# Reading a nanobody interface on an ANTAR domain protein

The target is an ANTAR domain-containing protein from Mycobacteriaceae, and the sequence used here may be just one domain of it. The site is mostly helical. It combines hydrophobic side chains, several acidic residues, a couple of arginines and some adjoining loops.

Target sequence: MGGQVLRVSLSPTVTSLTESALADEILLLASISRLQALAGQHAIIAALMGRLGRDPAATLSFLERDLGLPSPQSVTEVRAEVFANRYYSDSA

The binder is a nanobody (VHH), which starts as: QLQLVESGGGLVQAGGSMRLSCAASRNIANDFVGWHRQAPGKQRELVAKIVLAITFYADSVKGRFTISRDNTKNTVYLQMNSLKVEDTAVYYCAASLEFNSYSYWGQGTQVTVSS

Co-folded model of the target and the binder:
């Protein structure tokens, strides 16, 4: 019996698996949300730098190197790959 | 401007486990970080990548390898379990802010799986 709720009882394995699966799903969704927020910052700053006549390549370098902000396109690609893995794996 | 240093490679028996580390010279919490490998005479292939808590794996390693990160150490790990001889390769760490393109590469660490 020496079990924790994480590992022990007639349904503890099923309960622990369900909690772990839920936690993983929450972390995935939170990570996607954070990437979208960072990409939003990227887009806003890029637009402002463009209005100020700044060089687009220099702006991209600043966003990547100094601010660490992923592009909106990169986040779109992440979302597409995540959904493909979920849908295609289930369909196969 | 970003240096990546792989470590943890070596010789291991088939069925064994090994953990690779990729230490970065700056914070990479929001970077796309990937492990790639290249066996002799083969093209370099993606093994796994991570950004935040989002992970992706090549089909050949799903269920055996786990990518993870420790942002307090600017380090990304590749835990390799149930190793097979075909996992023998030089393993490279790479980073970028692009999903499918990498701007920075490490020098590689050799992993050899003996039967």
């Amino acid at each position: 019996m020496g079990g924790q709720v994480l590992r022990v009882s007639l349904s503890p394995t099923v309960t622990s698996l369900t909690e772990s699966a839920l936690a993983d799903e929450i972390l995935l969704l939170a990570s996607i949300s954070r990437l979208q927020a960072l990409a939003g910052q990227h887009a806003i700053i890029a637009a402002l730098m463009g209005r100020l006549g700044r060089d687009p390549a220099a702006t991209l370098s600043f966003l990547e190197r100094d601010l660490g902000l992923p592009s909106p396109q990169s986040v779109t690609e992440v979302r597409a790959e995540v959904f493909a893995n979920r849908y295609y794996s289930d369909s196969a | 401007q970003l240096q990546l240093v792989e470590s943890g490679g070596g010789l291991v028996q088939a069925g064994g486990s090994m953990r690779l580390s990729c230490a970065a010279s700056r914070n990479i919490a929001n970077d796309f970080v990937g492990w790639h490998r290249q066996a002799p005479g083969k093209q370099r292939e993606l093994v796994a990548k991570i950004v935040l808590a989002i992970t992706f794996y090549a089909d050949s390693v799903k269920g055996r390898f786990t990518i993870s990160r420790d942002n307090t150490k600017n380090t990304v790990y590749l835990q390799m379990n149930s190793l097979k001889v075909e996992d023998t390769a030089v393993y490279y760490c790479a980073a970028s802010l692009e999903f499918n393109s990498y701007s920075y590469w490490g020098q590689g660490t050799q992993v050899t799986v003996s039967s």

All structures and binding effects described here are inferred by computation, and none has been measured. Residues are numbered sequentially along each chain, without an antibody numbering scheme. Each mutant is made from the running best and compared with it, beginning with the starting design.

## CDR2 and CDR3 against the helices

What does L52E do to a CDR2 leucine that lies against the target's S31, R34 and L35? Predicted affinity decreases. The glutamate keeps those neighbours and adds a salt bridge to R34, but that probably does not repay the cost of putting a charge beside the hydrophobic L35. The leucine stays.

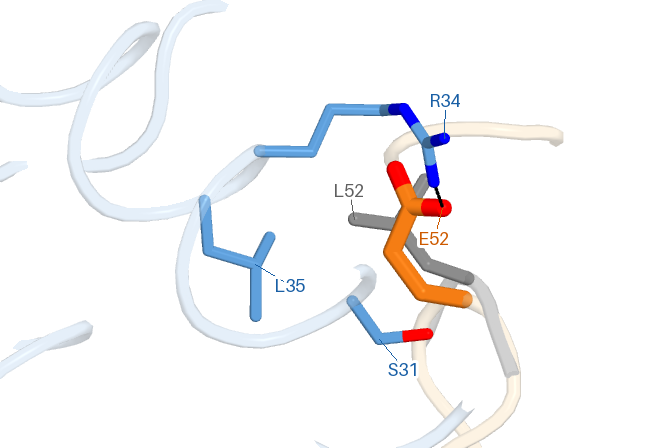
L52E, with the old side chain in gray, the new one in orange and target residues S31, R34 and L35 in blue. These views use one predicted model apiece and draw its polar contacts as dashes; the description keeps to bonds found in a majority of the models.

In CDR3, F99 rests on the target's S74, E77, V78 and E81, and its backbone hydrogen-bonds to S74. How does F99V fare? It is expected to hurt, and is dropped. Valine still reaches E77 and V78 but loses S74 and E81, apparently with nothing gained in return.

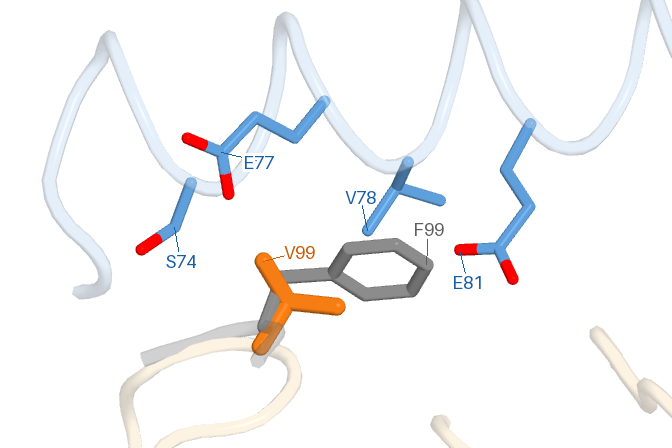
F99V beside target residues S74, E77, V78 and E81.

What about I54M, where the CDR2 isoleucine nestles among the target's L28, S31, I32 and V78? This replacement is predicted to be strongly deleterious, and the mutant cannot be placed on the target with confidence. Methionine is also hydrophobic, so the position may depend on isoleucine's compact, branched shape.

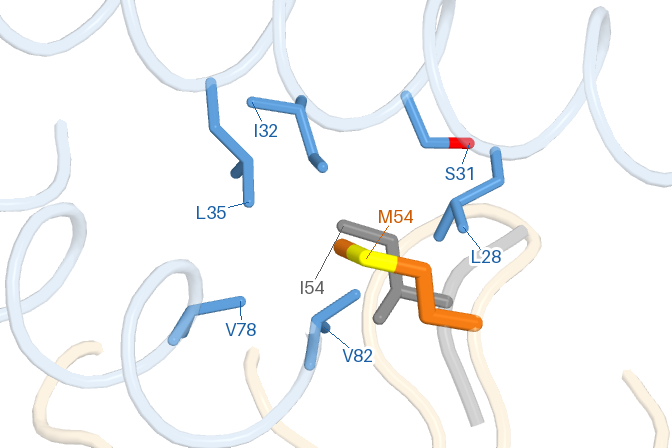
I54M among target residues L28, S31, I32, L35, V78 and V82.

## CDR3 near the target's E64 and R65

The binder's E98 hydrogen-bonds to the target's S74 while sitting near another negative charge, the target's E64. What follows from reversing its charge with E98R? The change is predicted to be neutral, so it is not adopted here. Arginine forms a salt bridge with E64, but the hydrogen bond to S74 goes, and the binder's F99 loses its own hold on S74. The gain and the losses may cancel.

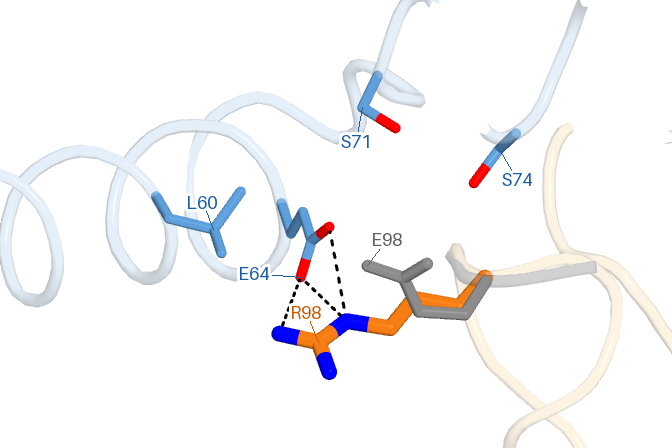
E98R with target residues L60, E64, S71 and S74.

Does Y104Q matter, at a CDR3 tyrosine that only grazes the target's R65? Predicted affinity is about the same, and the tyrosine remains. Glutamine makes no lasting contact, which suggests that this light touch contributes little.

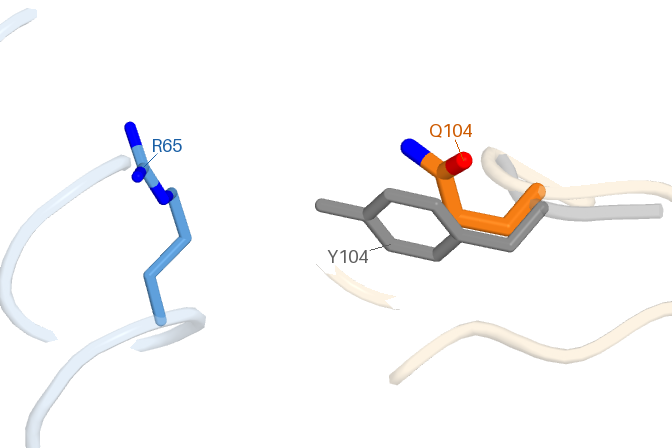
Y104Q near the target's R65.

What happens when L97M and E98R come together? The binder's L97 lies against the target's E64 and G68, while E98 sits near E64 and bonds to S74. Predicted affinity increases, and this mutant becomes the running best. Methionine keeps the leucine's contacts and extends to the target's L69 and P70. Arginine pairs with E64, and the binder's F99 again loses its backbone bond to S74. Since E98R alone looks neutral, methionine's reach along the target loop is the likely difference, though it may need the arginine beside it.

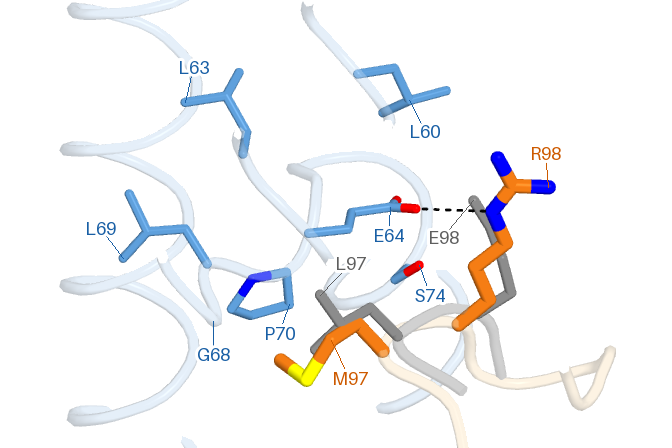
L97M and E98R with target residues including E64, G68, L69, P70 and S74.

## The hydrophobic surface around the target's V78

In the running best, F32 of CDR1 leans on the target's V78. What is the effect of F32N? Predicted affinity decreases sharply, and no reliable binding arrangement emerges. A small polar amide is probably a poor substitute for an aromatic ring over this nonpolar surface.

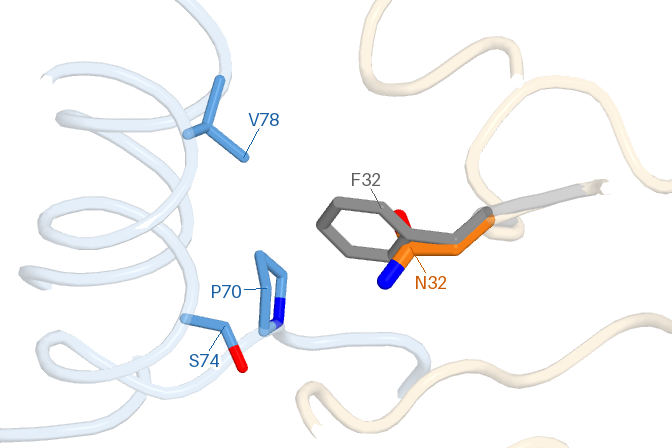
F32N laid onto the earlier design's pose, with target residues P70, S74 and V78.

How does the binder respond to N30E with I54G? Its N30 brushes the target's R34 and L38, and its I54 sits against L28, S31 and I32. The pair is expected to hurt badly, and the binder's placement becomes uncertain. Removing the isoleucine side chain is a plausible cause, given the I54M result, but this mutant cannot separate the two replacements.

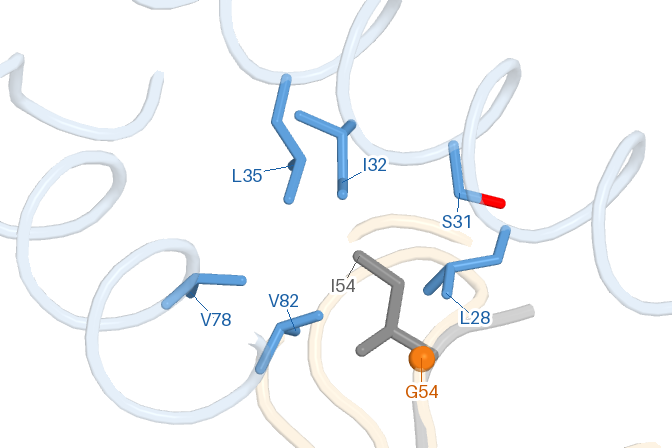
I54G laid onto the earlier design's pose, with target residues including L28, S31 and I32.

What comes of two aromatic exchanges, F56W and Y104F? The binder's F56 contacts the target's E81 and V82, while Y104 skims R65. Together they are predicted to be neutral, and neither is kept. Tryptophan holds on to E81 and trades V82 for V78, and phenylalanine skims R65 as before, so the pair may simply offer an equivalent fit.

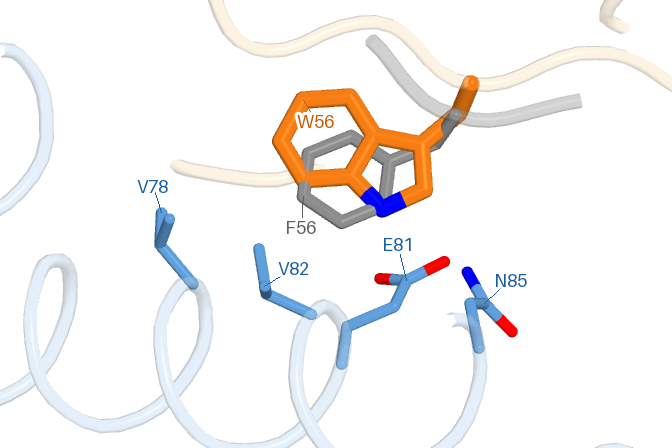
F56W with target residues V78, E81, V82 and N85.

The binder's F32 and F99 both touch the target's V78, and F99 also meets E77 and E81. What if F32T and F99K are made together? The combination is predicted to be deleterious. Neither new side chain finds a stable partner, despite the acidic residues that lysine might have paired with, and the binder shifts. Its L52 leaves the target's S31 and R34, and its V51 moves from L35 to V78. Its N30 bonds to the backbone of the target's E64, while its R26 approaches the like-charged R65. Losing both rings may remove the packing that sets the orientation.

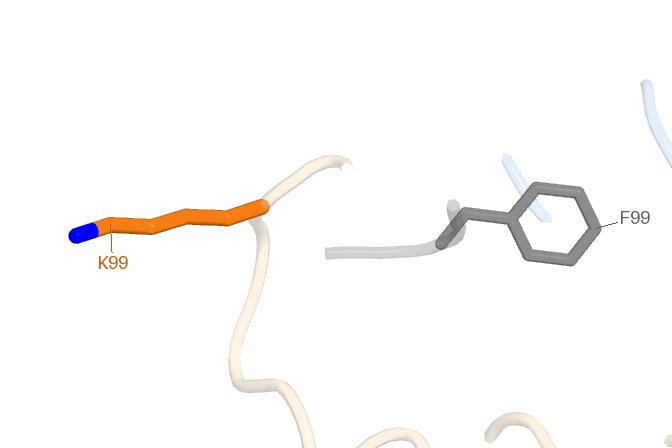
F99K, with the old binder laid onto the new pose and no target residue close enough to draw.

How does I54W fare at the isoleucine that meets the target's L28, S31 and I32? Predicted affinity decreases steeply, with no dependable model of the complex. Tryptophan is probably too bulky. Alongside the methionine and glycine mutants, this points to a spot with narrow requirements for size and shape.

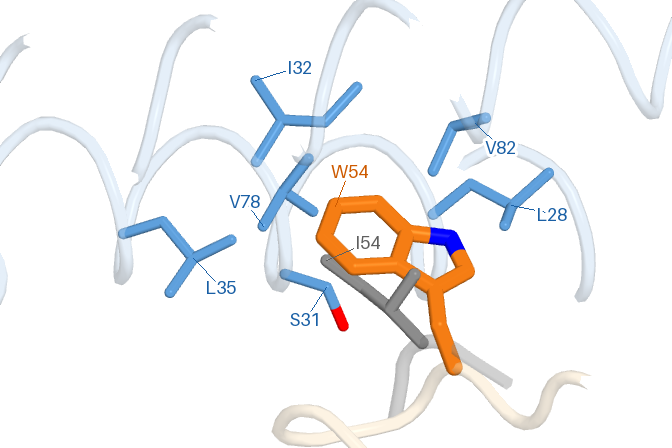
I54W among target residues L28, S31, I32, L35, V78 and V82.

And F32I, which puts an aliphatic side chain where the binder's ring meets the target's V78? This is predicted to be highly deleterious, and the bound position is again unresolved. Because asparagine and isoleucine both fare poorly, hydrophobicity alone seems insufficient. The ring's reach or flat face may be what counts.

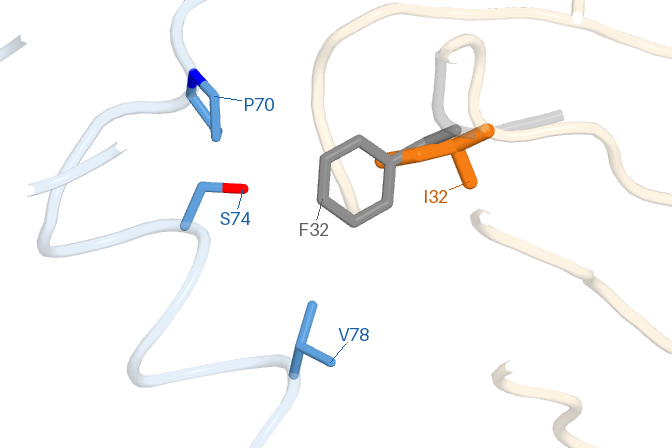
F32I with target residues P70, S74 and V78.

## CDR3 and the helix carrying the target's E77 and E81

What does F99P do to the running best, where the phenylalanine lies on the target's E77, V78 and E81? It is predicted to be beneficial and is carried forward. Proline sits against S74, E77 and V78, and the binder's neighbouring N100 gains a hydrogen bond to E81. Valine was unfavourable here in the starting design, so smaller size is an unlikely explanation. Proline's constrained backbone may instead shape the loop in a useful way.

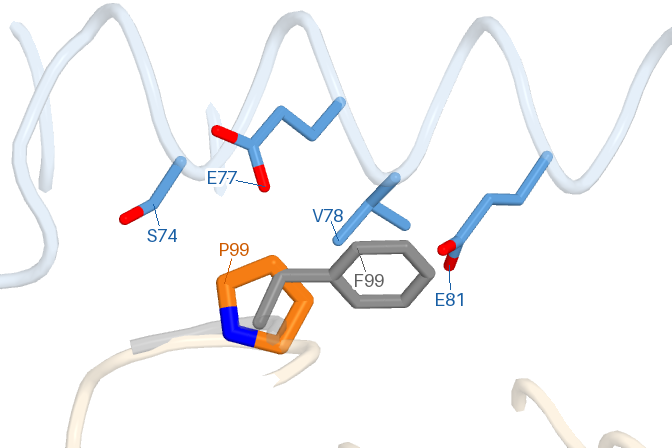
F99P beside target residues S74, E77, V78 and E81.

With the binder's N100 now bonded to the target's E81, what does N100S change? Predicted affinity decreases, so asparagine stays. Serine loses the bond and makes only glancing contact with the target's E77. It is also a hydrogen bond donor, but is probably too short to span the gap.

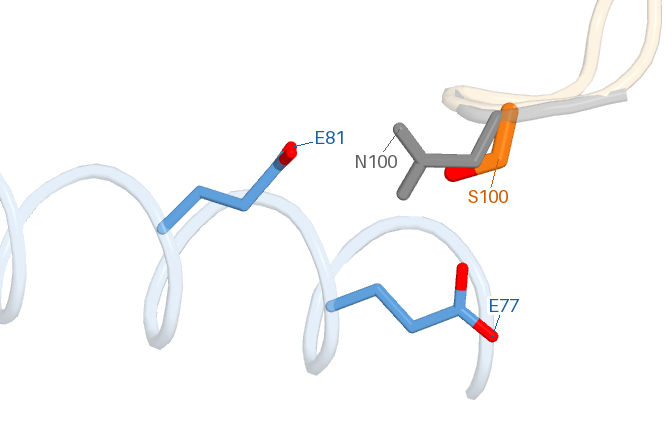
N100S with target residues E77 and E81.

The binder's S96 has no consistent contact with the target. Does S96G make a difference? It is expected to help, and the mutant becomes the running best. Glycine has no consistent contact either, so the contacts do not explain the gain. One possibility is that its backbone freedom lets CDR3 settle more comfortably.

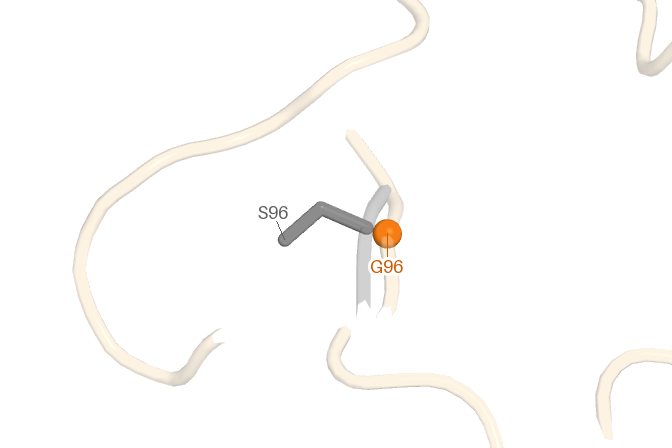
S96G, with no target residue close enough to draw.

## CDR1 and CDR2 near the target's R34

In the running best, N30 hydrogen-bonds to the target's R34 and rests against L38. How does N30P turn out? This replacement is expected to hurt and is set aside. Proline gives up both contacts and only brushes the target's G68. Its side chain cannot hydrogen-bond, and its ring may also redirect CDR1.

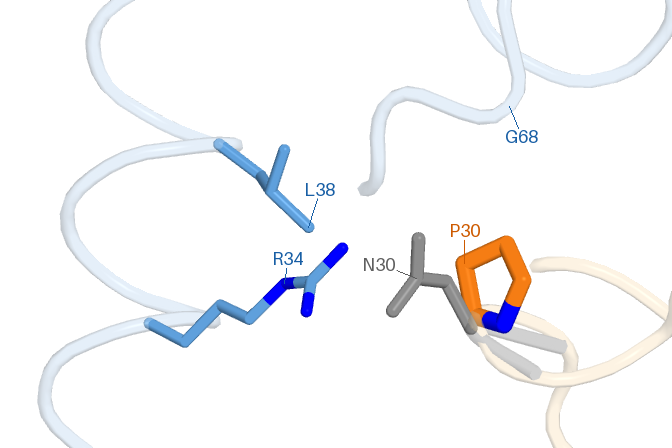
N30P with target residues R34, L38 and G68.

What about N30D with V51A, altering both that partner of the target's R34 and a CDR2 valine that touches the target's L35? Predicted affinity is essentially unchanged, and the running best stands. Aspartate forms a salt bridge with R34 and keeps L38. Alanine leaves L35 and just reaches the target's S31, while the binder's F32 picks up L35 and P70. These changes may offset one another, but their separate effects are unknown.

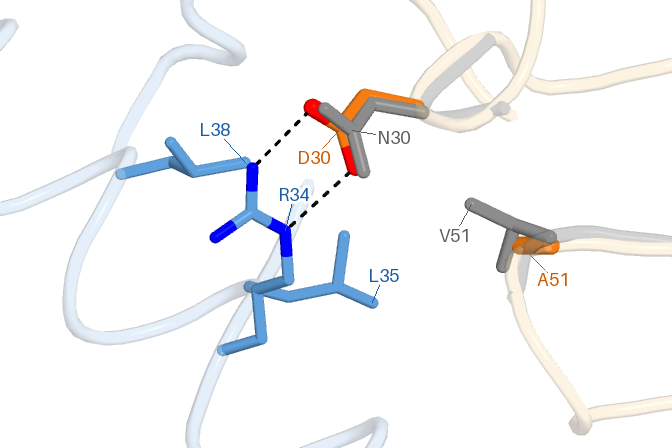
N30D and V51A with target residues R34, L35 and L38.

## The whole interface

The best design overall carries S96G, L97M, E98R and F99P, all in CDR3. Its predicted affinity is far higher than that of the starting design, and its interface is modelled with confidence.

Final sequence: QLQLVESGGGLVQAGGSMRLSCAASRNIANDFVGWHRQAPGKQRELVAKIVLAITFYADSVKGRFTISRDNTKNTVYLQMNSLKVEDTAVYYCAAGMRPNSYSYWGQGTQVTVSS

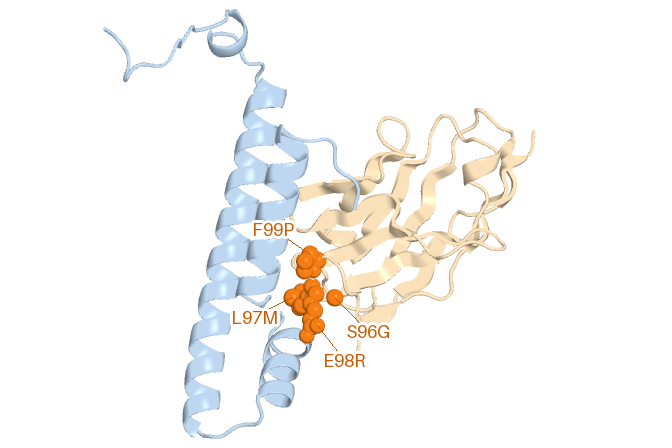
The final complex, with the target in pale blue, the binder in pale orange and the side chains that differ from the start as orange spheres.

The predictions favor a binder with closely fitted hydrophobic side chains in CDR1 and CDR2. That means phenylalanine at 32 against the target's V78, isoleucine at 54 against L28 and S31, and leucine at 52 across S31, R34 and L35. Binder position 30 suits a short polar side chain that can engage the target's R34. Positions 56 and 104 look more tolerant, although only an aromatic replacement is tried at 56.

In CDR3, the predictions favor glycine at 96, and methionine at 97 along the target's G68 and L69 together with arginine at 98 facing E64. They also favor proline at 99 against the target's S74, E77 and V78, and asparagine at 100 reaching E81, which pairs with the binder's K49 as well.

What they disfavor most is changing the shape of the binder's I54 or removing the ring of F32. Glutamate at 52, proline at 30, valine at 99 and serine at 100 are also expected to hurt. A new salt bridge does not by itself raise predicted affinity in these mutants, so on this target charge pairing appears to need good packing and a suitable loop shape around it.